Student: The target is TsaE, a bacterial protein that takes part in making the tRNA modification threonylcarbamoyladenosine; this one comes from Sulfurihydrogenibium. The binder is a nanobody, and both chains are numbered sequentially from their first residue.
Target sequence: MGRIIIKNLEELDKLTKEIAKNLKGNEIILLEGDLGAGKTTFTKYLLKNLGVDEDVTSPTFTVMNQYESPNFDIYHIDMYRVNDIDISDLIGNGLIIIEWPKIEIRCDDCKVIKIKIEPLEDDSRIFEINQ
Starting nanobody: EVQLQASGGGLVQAGGSLRLSCAASRSADNILEMGWYRQAPGKQRELVASISLLGFTTYPDSVKGRFAISRDNAENTVYLQMNSLKPEDTAVYYCNTEIVSSEEFWGQGTQVTVSS

Modelled complex:
């Protein structure tokens, strides 16, 4: 588990580059944090560093947005407005990023990465990263 | 500022094993990558193993299959398990780390000597 304090967008870019360089497209990233903590901003930077060249927007109302990177598909899910979603067909078939996770994720052959984002008083953010 | 304290070196016979450890200071948040390098007398410092924040590892061919890097993110500690040691592995081993600001920090080194 890593604890990373991000002071600005340049450091966010560095963190998301570090995460992106070894993703294989079979991971599930669970993003936790209150409204405004930076979950969608984190995802925008991560997807940019995975080679997604279109605008990344919050899937709060669409529930799921899909993106294509050079190496694998990416599914960006927001469970703020829903209590359940069936992702069984997606597991192992791309990178899955879930904001506001409300379901228990069980998979035998995938890696689950939990990221908790907390704001600090000075616009910085604490990222706690667990696998 | 990250301070790195390496330990675990020593004298071992060929075919033996050693385990190196390197602890970063407890106040050292923001560590992204940790690694081990070595420098033999008269040679340039070379990468031995690196491990990313998410646990992905890199090894040169010279040690692949014999050495294993691991890290404990809660303790900011990186380990190098060295098996099937050869006299050619004799060197000073240095740990290093990179933080989110892209600064790098180095430990003082620990001597590993493998006798034939």
């Amino acid at each position: 588990m890593g604890r990373i304090i991000i002071k600005n967008l340049e450091e966010l870019d560095k963190l998301t580059k570090e995460i992106a360089k070894n993703l294989k497209g079979n991971e599930i990233i669970l993003l936790e944090g209150d409204l405004g903590a930076g979950k969608t901003t984190f995802t925008k930077y991560l997807l940019k560093n995975l080679g997604v060249d279109e605008d990344v927007t919050s899937p709060t109302f669409t529930v799921m947005n899909q993106y294509e990177s050079p190496n694998f598909d990416i599914y960006h899910i927001d469970m703020y407005r829903v209590n359940d979603i069936d992702i069984s067909d997606l597991i192992g078939n791309g990178l899955i990023i879930i904001e506001w996770p409300k379901i228990e994720i069980r998979c035998d052959d995938c890696k689950v990465i939990k990221i908790k984002i907390e704001p600090l008083e000075d616009d910085s953010r604490i990222f706690e990263i667990n696998q | 500022e990250v301070q790195l304290q390496a330990s675990g070196g020593g004298l071992v016979q060929a075919g033996g094993s050693l385990r190196l450890s390197c602890a970063a200071s407890r106040s050292a948040d923001n560590i992204l990558e940790m690694g081990w390098y070595r420098q033999a007398p008269g040679k340039q410092r070379e990468l031995v193993a690196s491990i990313s924040l998410l646990g992905f590892t890199t090894y040169p061919d010279s040690v692949k299959g014999r050495f294993a890097i691991s890290r404990d993110n809660a303790e900011n500690t990186v380990y190098l398990q060295m098996n099937s040691l050869k006299p050619e592995d004799t060197a000073v081993y240095y740990c290093n780390t990179e933080i989110v600001s892209s600064e790098e920090f180095w430990g003082q080194g620990t001597q590993v000597t493998v006798s034939s």
What does the site look like?

Tutor: It combines a strand, Gly2 to Ile6, with a helix running from Glu11 to Asn22, plus Ile129 and Gln131 near the target's end. Greasy residues such as Ile4 and Ile19 sit among charged ones: Arg3, Lys7, Glu11, Lys14, Glu18 and Lys21. All three of the nanobody's binding loops (CDRs) reach it. Keep in mind that every structure and every verdict here is a model's computed opinion of the interface; none was measured in a lab.

Student: The first design is Asn30→Arg, in CDR1. What does Asn30 do beforehand?

Tutor: It packs against target Ile5, hydrogen-bonds to that residue's backbone, and pairs backbone to backbone with Arg3. The change is predicted to strengthen binding, so Arg30 joins the parent sequence. Arg30 keeps the bond to the Ile5 backbone and adds a salt bridge with target Glu11, though it also lies near the like-charged Lys7. The opposite charge on Glu11 probably explains the gain.

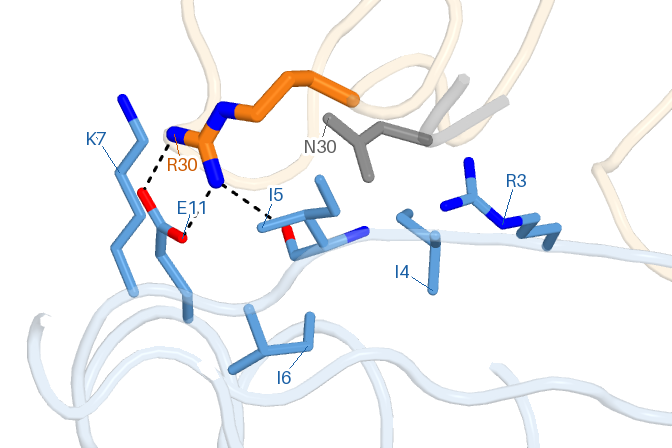
Close-up of Asn30→Arg with target residues Arg3, Ile4, Ile5, Ile6, Lys7 and Glu11; the old side chain is gray, the new one orange and the target blue. These views use one predicted model apiece and draw its polar contacts as dashes; the description keeps to bonds found in a majority of the models.

Student: Now Arg30→Val, at that same CDR1 position, where Arg30 holds Glu11 and the Ile5 backbone. Does a greasy side chain do as well?

Tutor: It is predicted to be severely damaging, and the parent sequence keeps Arg30. The model no longer settles on a reliable placement for the nanobody. Valine has no charge to offer Glu11, which likely matters.

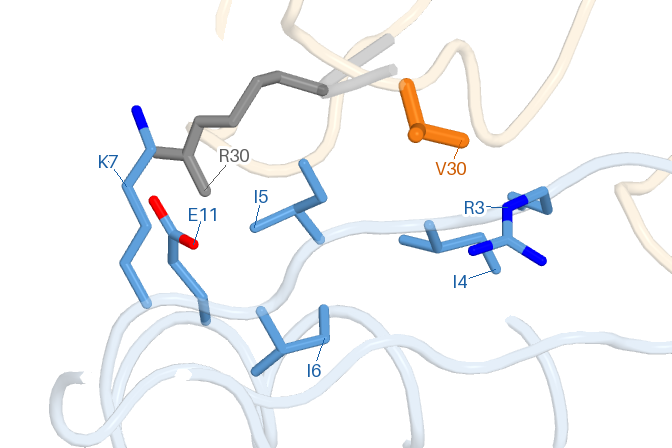
Close-up of Arg30→Val with target residues Arg3, Ile4, Ile5, Ile6, Lys7 and Glu11.

Student: What about its CDR1 neighbor, Asp29→Asn? Asp29 forms a salt bridge with target Arg3, and packs on Ile5 while pairing with it backbone to backbone.

Tutor: Computed binding stays about level, so Asp29 remains. Asn29 gives up the salt bridge but still packs on Arg3 and Ile5 and keeps the backbone pairing. Asparagine is close in size and still polar, which may be why the lost charge costs so little.

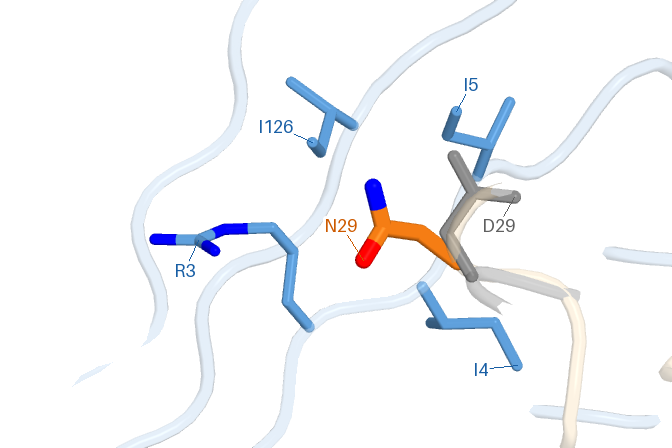
Close-up of Asp29→Asn with target residues Arg3, Ile4, Ile5 and Ile126.

Student: Over in CDR3, Glu98→Tyr. Glu98 makes a salt bridge with target Lys14.

Tutor: This change is predicted to weaken binding, and the parent sequence stands. Tyr98 finds no lasting contact on the target, and Leu32 of the nanobody loses its packing on Ile4 and Lys14. Tyrosine carries no negative charge to answer Lys14, a likely cause.

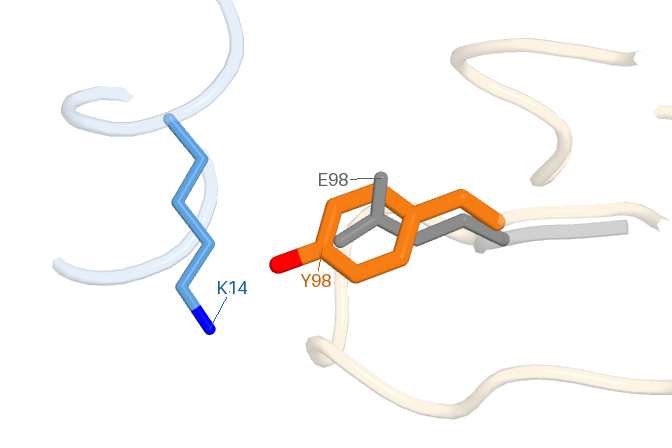
Close-up of Glu98→Tyr with target residue Lys14.

Student: Next is a pair, Leu53→Trp + Val100→Met. Leu53, in CDR2, packs on Gly2 and Ile4; Val100, in CDR3, packs on Ile4, Ile6, Glu11 and Lys14.

Tutor: Together they are expected to reduce affinity sharply, so neither is kept. Trp53 actually spreads over more of the target, adding Arg3, Leu15 and Ile129, while Met100 keeps only Ile4 and Glu11. Nanobody residues Leu32 and Leu54 also lose packing. Bulk may be crowding the site, but the pair can't say which change does the harm.

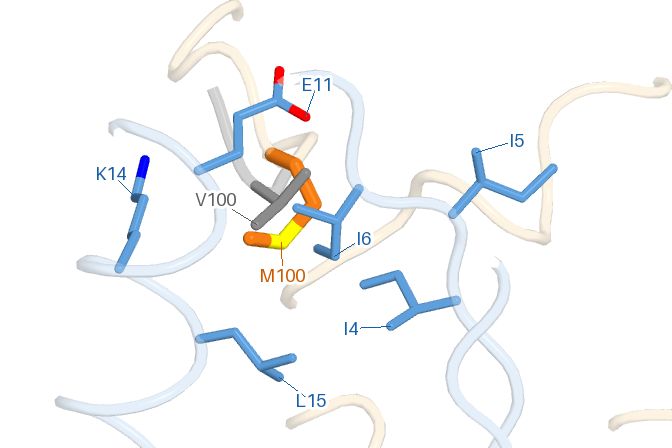
Close-up of Val100→Met, from the paired design, with target residues Ile4, Ile5, Ile6, Glu11, Lys14 and Leu15.

Student: Then Leu53→Phe alone, replacing the same CDR2 leucine on Gly2 and Ile4?

Tutor: It is predicted to be tolerated, with no real gain, and Leu53 stays. Phe53 adds Leu15 and Ile129, but Leu32 lets go of Ile4 and Leu54 of Ile19. The new packing seems to be offset by what is lost nearby.

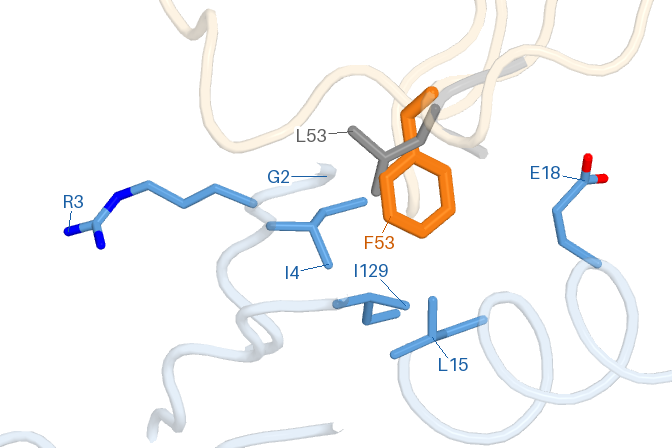
Close-up of Leu53→Phe with target residues Gly2, Arg3, Ile4, Leu15, Glu18 and Ile129.

Student: Back to CDR1 with Arg30→Met. Methionine is long and flexible; can it replace an arginine that bridges to Glu11 and bonds to the Ile5 backbone?

Tutor: Computed binding goes down steeply, and Arg30 is retained. Again the model finds no dependable placement. Since methionine is long but uncharged, length alone does not appear to be enough.

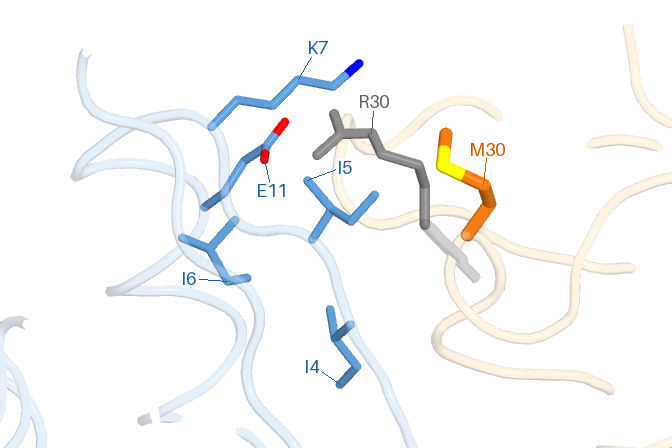
Close-up of Arg30→Met with target residues Ile4, Ile5, Ile6, Lys7 and Glu11.

Student: Ile31→Leu, also in CDR1? Ile31 only grazes target Ile4.

Tutor: Predicted binding is essentially unchanged, so Ile31 stays. Leu31 grazes Ile4 in the same way. Swapping one greasy side chain for another of equal size, at the edge of the contact, would be expected to matter little.

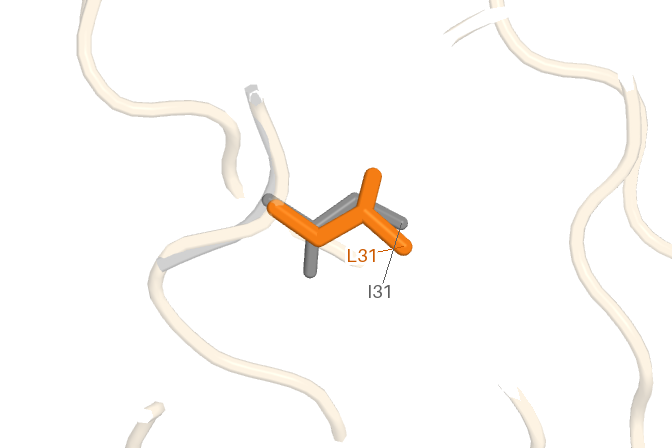
Close-up of Ile31→Leu, where no target residue is close enough to be drawn.

Student: In CDR2, Leu54→Ile. Leu54 packs on target Ile19 and Ile129, and its backbone hydrogen-bonds to Gln131.

Tutor: The change is predicted to be tolerated, neither helping nor hurting noticeably, and the parent sequence is kept. Ile54 holds all of those contacts and adds Asn22. The two side chains are equally greasy and equal in size, which fits.

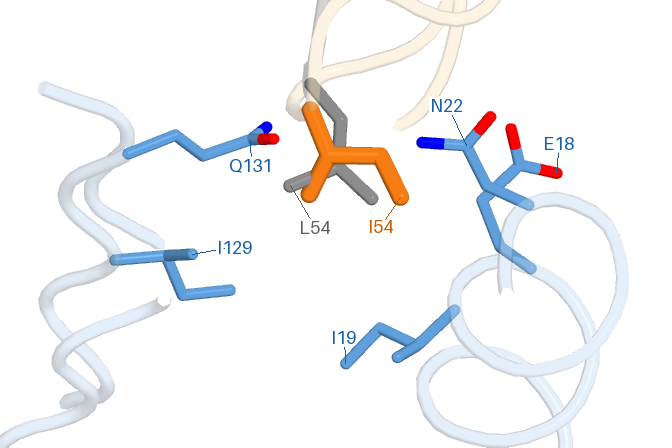
Close-up of Leu54→Ile with target residues Glu18, Ile19, Asn22, Ile129 and Gln131.

Student: And the smaller Leu54→Val, starting from those same Leu54 contacts?

Tutor: Also about even in computed binding, so Leu54 remains. Val54 loses Ile19 but keeps Ile129 and the backbone bond to Gln131. A slightly smaller greasy side chain seems to be enough here.

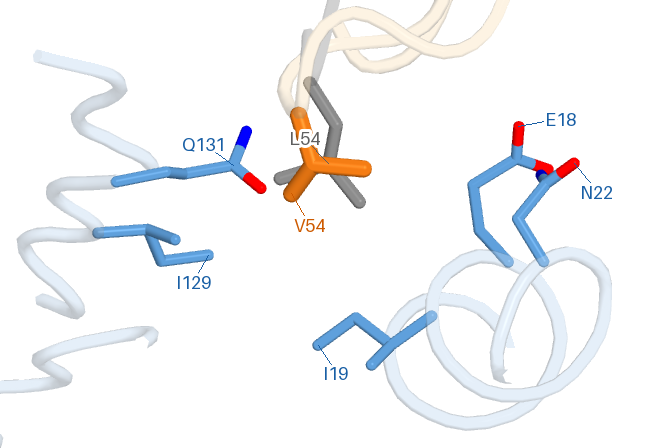
Close-up of Leu54→Val with target residues Glu18, Ile19, Asn22, Ile129 and Gln131.

Student: Another pair: Asp29→Gly + Ser101→Met. Asp29 is the CDR1 residue bridging to Arg3 and pairing with Ile5; Ser101, in CDR3, just brushes Glu11.

Tutor: The pair is predicted to be highly damaging, and both changes are dropped. No trustworthy placement remains. Glycine has no side chain to reach Arg3, unlike the tolerated Asn29, so that may contribute, but Met101 could be equally to blame.

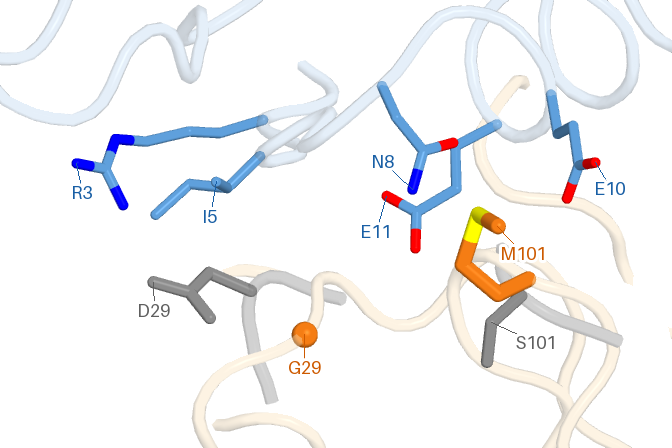
Close-up of Asp29→Gly + Ser101→Met, laid onto the earlier design's pose, with target residues Arg3, Ile5, Asn8, Glu10 and Glu11.

Student: Arg30→Ser + Leu53→Ile joins CDR1 and CDR2. Arg30 has its Glu11 salt bridge and Ile5 backbone bond; Leu53 has Gly2 and Ile4.

Tutor: Affinity is expected to fall a long way, so the parent sequence is unchanged. Ser30 merely skims Ile4, while Ile53 keeps its contacts and adds Ile129. Glu33 of the nanobody even gains a salt bridge with Lys21. Losing Arg30's charge is the likelier cause, given Val30 and Met30, though Ile53 is not tested alone.

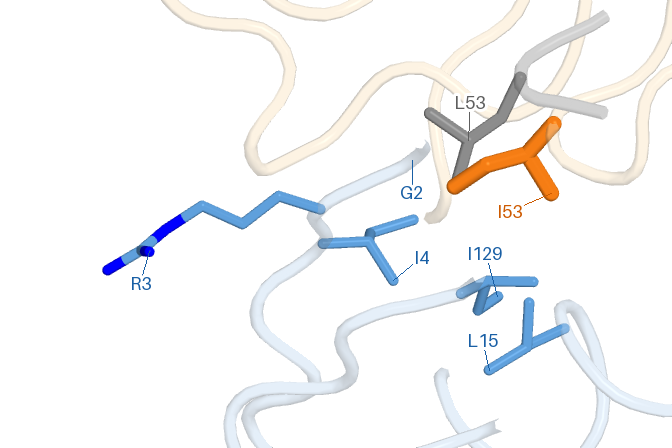
Close-up of Leu53→Ile, from the paired design, with target residues Gly2, Arg3, Ile4, Leu15 and Ile129.

Student: Leu32→Phe, in CDR1. Leu32 packs on Ile4, Lys14 and Glu18.

Tutor: This one is predicted to be advantageous, and Phe32 enters the parent sequence. It keeps all three contacts and adds Leu15. The larger aromatic side chain probably covers more of this partly greasy patch.

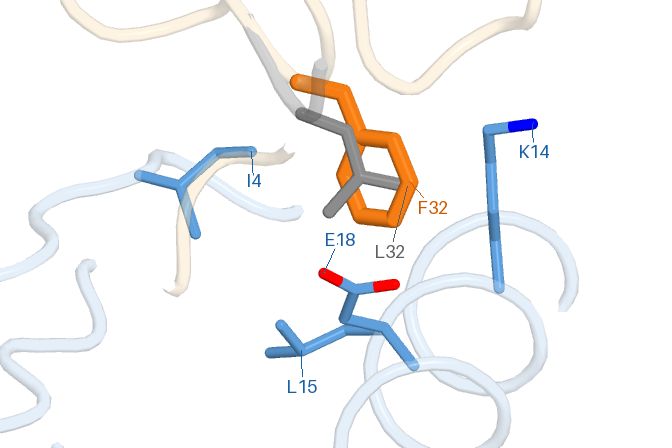
Close-up of Leu32→Phe with target residues Ile4, Lys14, Leu15 and Glu18.

Student: Two CDR2 changes now, Ser52→Thr + Phe56→Arg. Ser52 hydrogen-bonds to Glu18, and Phe56 packs on Glu18 and Asn22.

Tutor: Together they are predicted to strengthen binding, and both are carried forward. Thr52 keeps the hydrogen bond and also packs on Glu18. Arg56 forms a salt bridge with Glu18, despite sitting near the like-charged Lys21. Added positive charge beside Glu18 is a plausible reason, but the two contributions can't be separated.

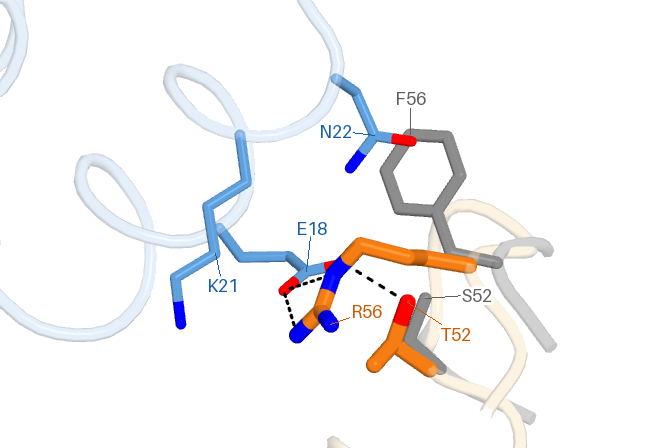
Close-up of Ser52→Thr + Phe56→Arg with target residues Glu18, Lys21 and Asn22.

Student: What of Thr52→Asp, at the position that now bonds to and packs on Glu18?

Tutor: It is predicted to weaken binding drastically, so Thr52 stays. The model can't place the nanobody with any confidence. Asp52 would bring a negative charge up to the negative Glu18, and repulsion is the likely problem.

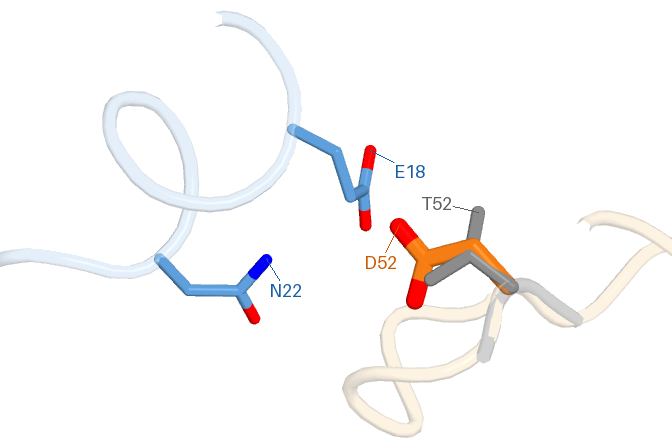
Close-up of Thr52→Asp, laid onto the earlier design's pose, with target residues Glu18 and Asn22.

Student: And Phe32→Trp in CDR1, a still larger aromatic? Phe32 packs on Ile4, Lys14 and Glu18.

Tutor: It is predicted to be very damaging, and Phe32 is kept. The whole nanobody shifts: Trp32 lands on Ile6, Asn8, Leu9, Leu12, Arg125 and Phe127, while Leu54 loses its bond to Gln131. Tryptophan may simply be too big for the original spot.

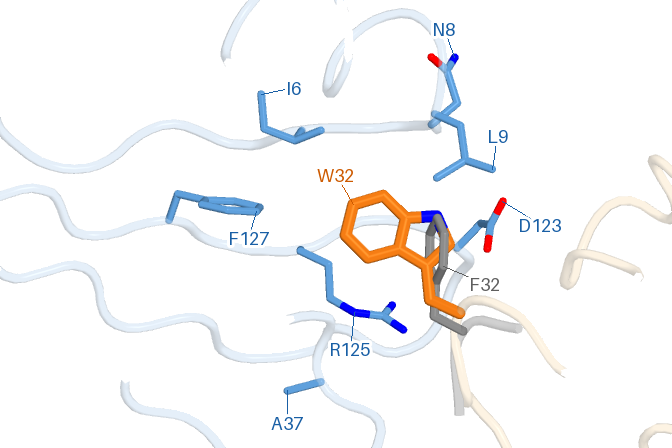
Close-up of Phe32→Trp, with the old binder laid onto the new pose and target residues Ile6, Asn8, Leu9, Ala37, Asp123, Arg125 and Phe127.

Student: So which design comes out on top?

Tutor: The parent sequence as it now stands, with Asn30→Arg, Leu32→Phe, Ser52→Thr and Phe56→Arg. Its binding is predicted to be far stronger than the starting nanobody's.
Best design: EVQLQASGGGLVQAGGSLRLSCAASRSADRIFEMGWYRQAPGKQRELVASITLLGRTTYPDSVKGRFAISRDNAENTVYLQMNSLKPEDTAVYYCNTEIVSSEEFWGQGTQVTVSS

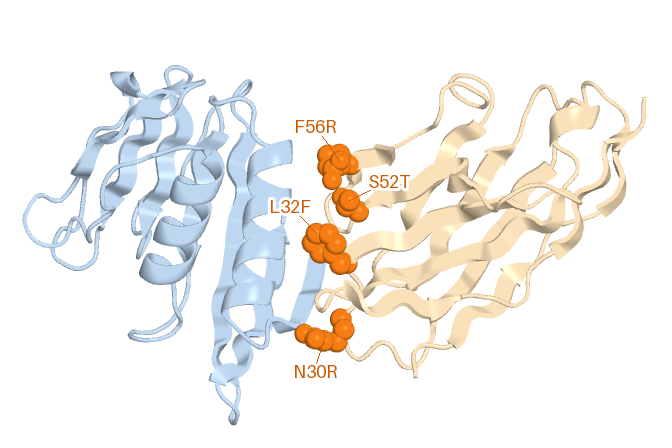
The whole final complex, target pale blue and nanobody pale orange, with the side chains that differ from the start as orange spheres.

Student: What does this target want from a binder, then?

Tutor: Mostly, the predictions favor matching its charges. Position 30 wants a positive side chain facing Glu11; uncharged Val and Met fail there, and so does Ser, though only in a pair. Position 98 wants a negative one for Lys14. Near Glu18, they favor a small polar residue at 52 and a positive one at 56, with credit shared between those two, and they warn against a negative charge at 52.

Position 32 favors a mid-sized aromatic: Phe improves on Leu, while Trp displaces the binder. Positions 53 and 54 want greasy side chains and are forgiving, as Phe53, Ile54 and Val54 show, but Trp53 is doubtful because it is tried only alongside Met100. Val100 packs well, yet no change there is tested alone. Position 29 accepts Asp or Asn; Gly looks risky, again with a partner change clouding the verdict.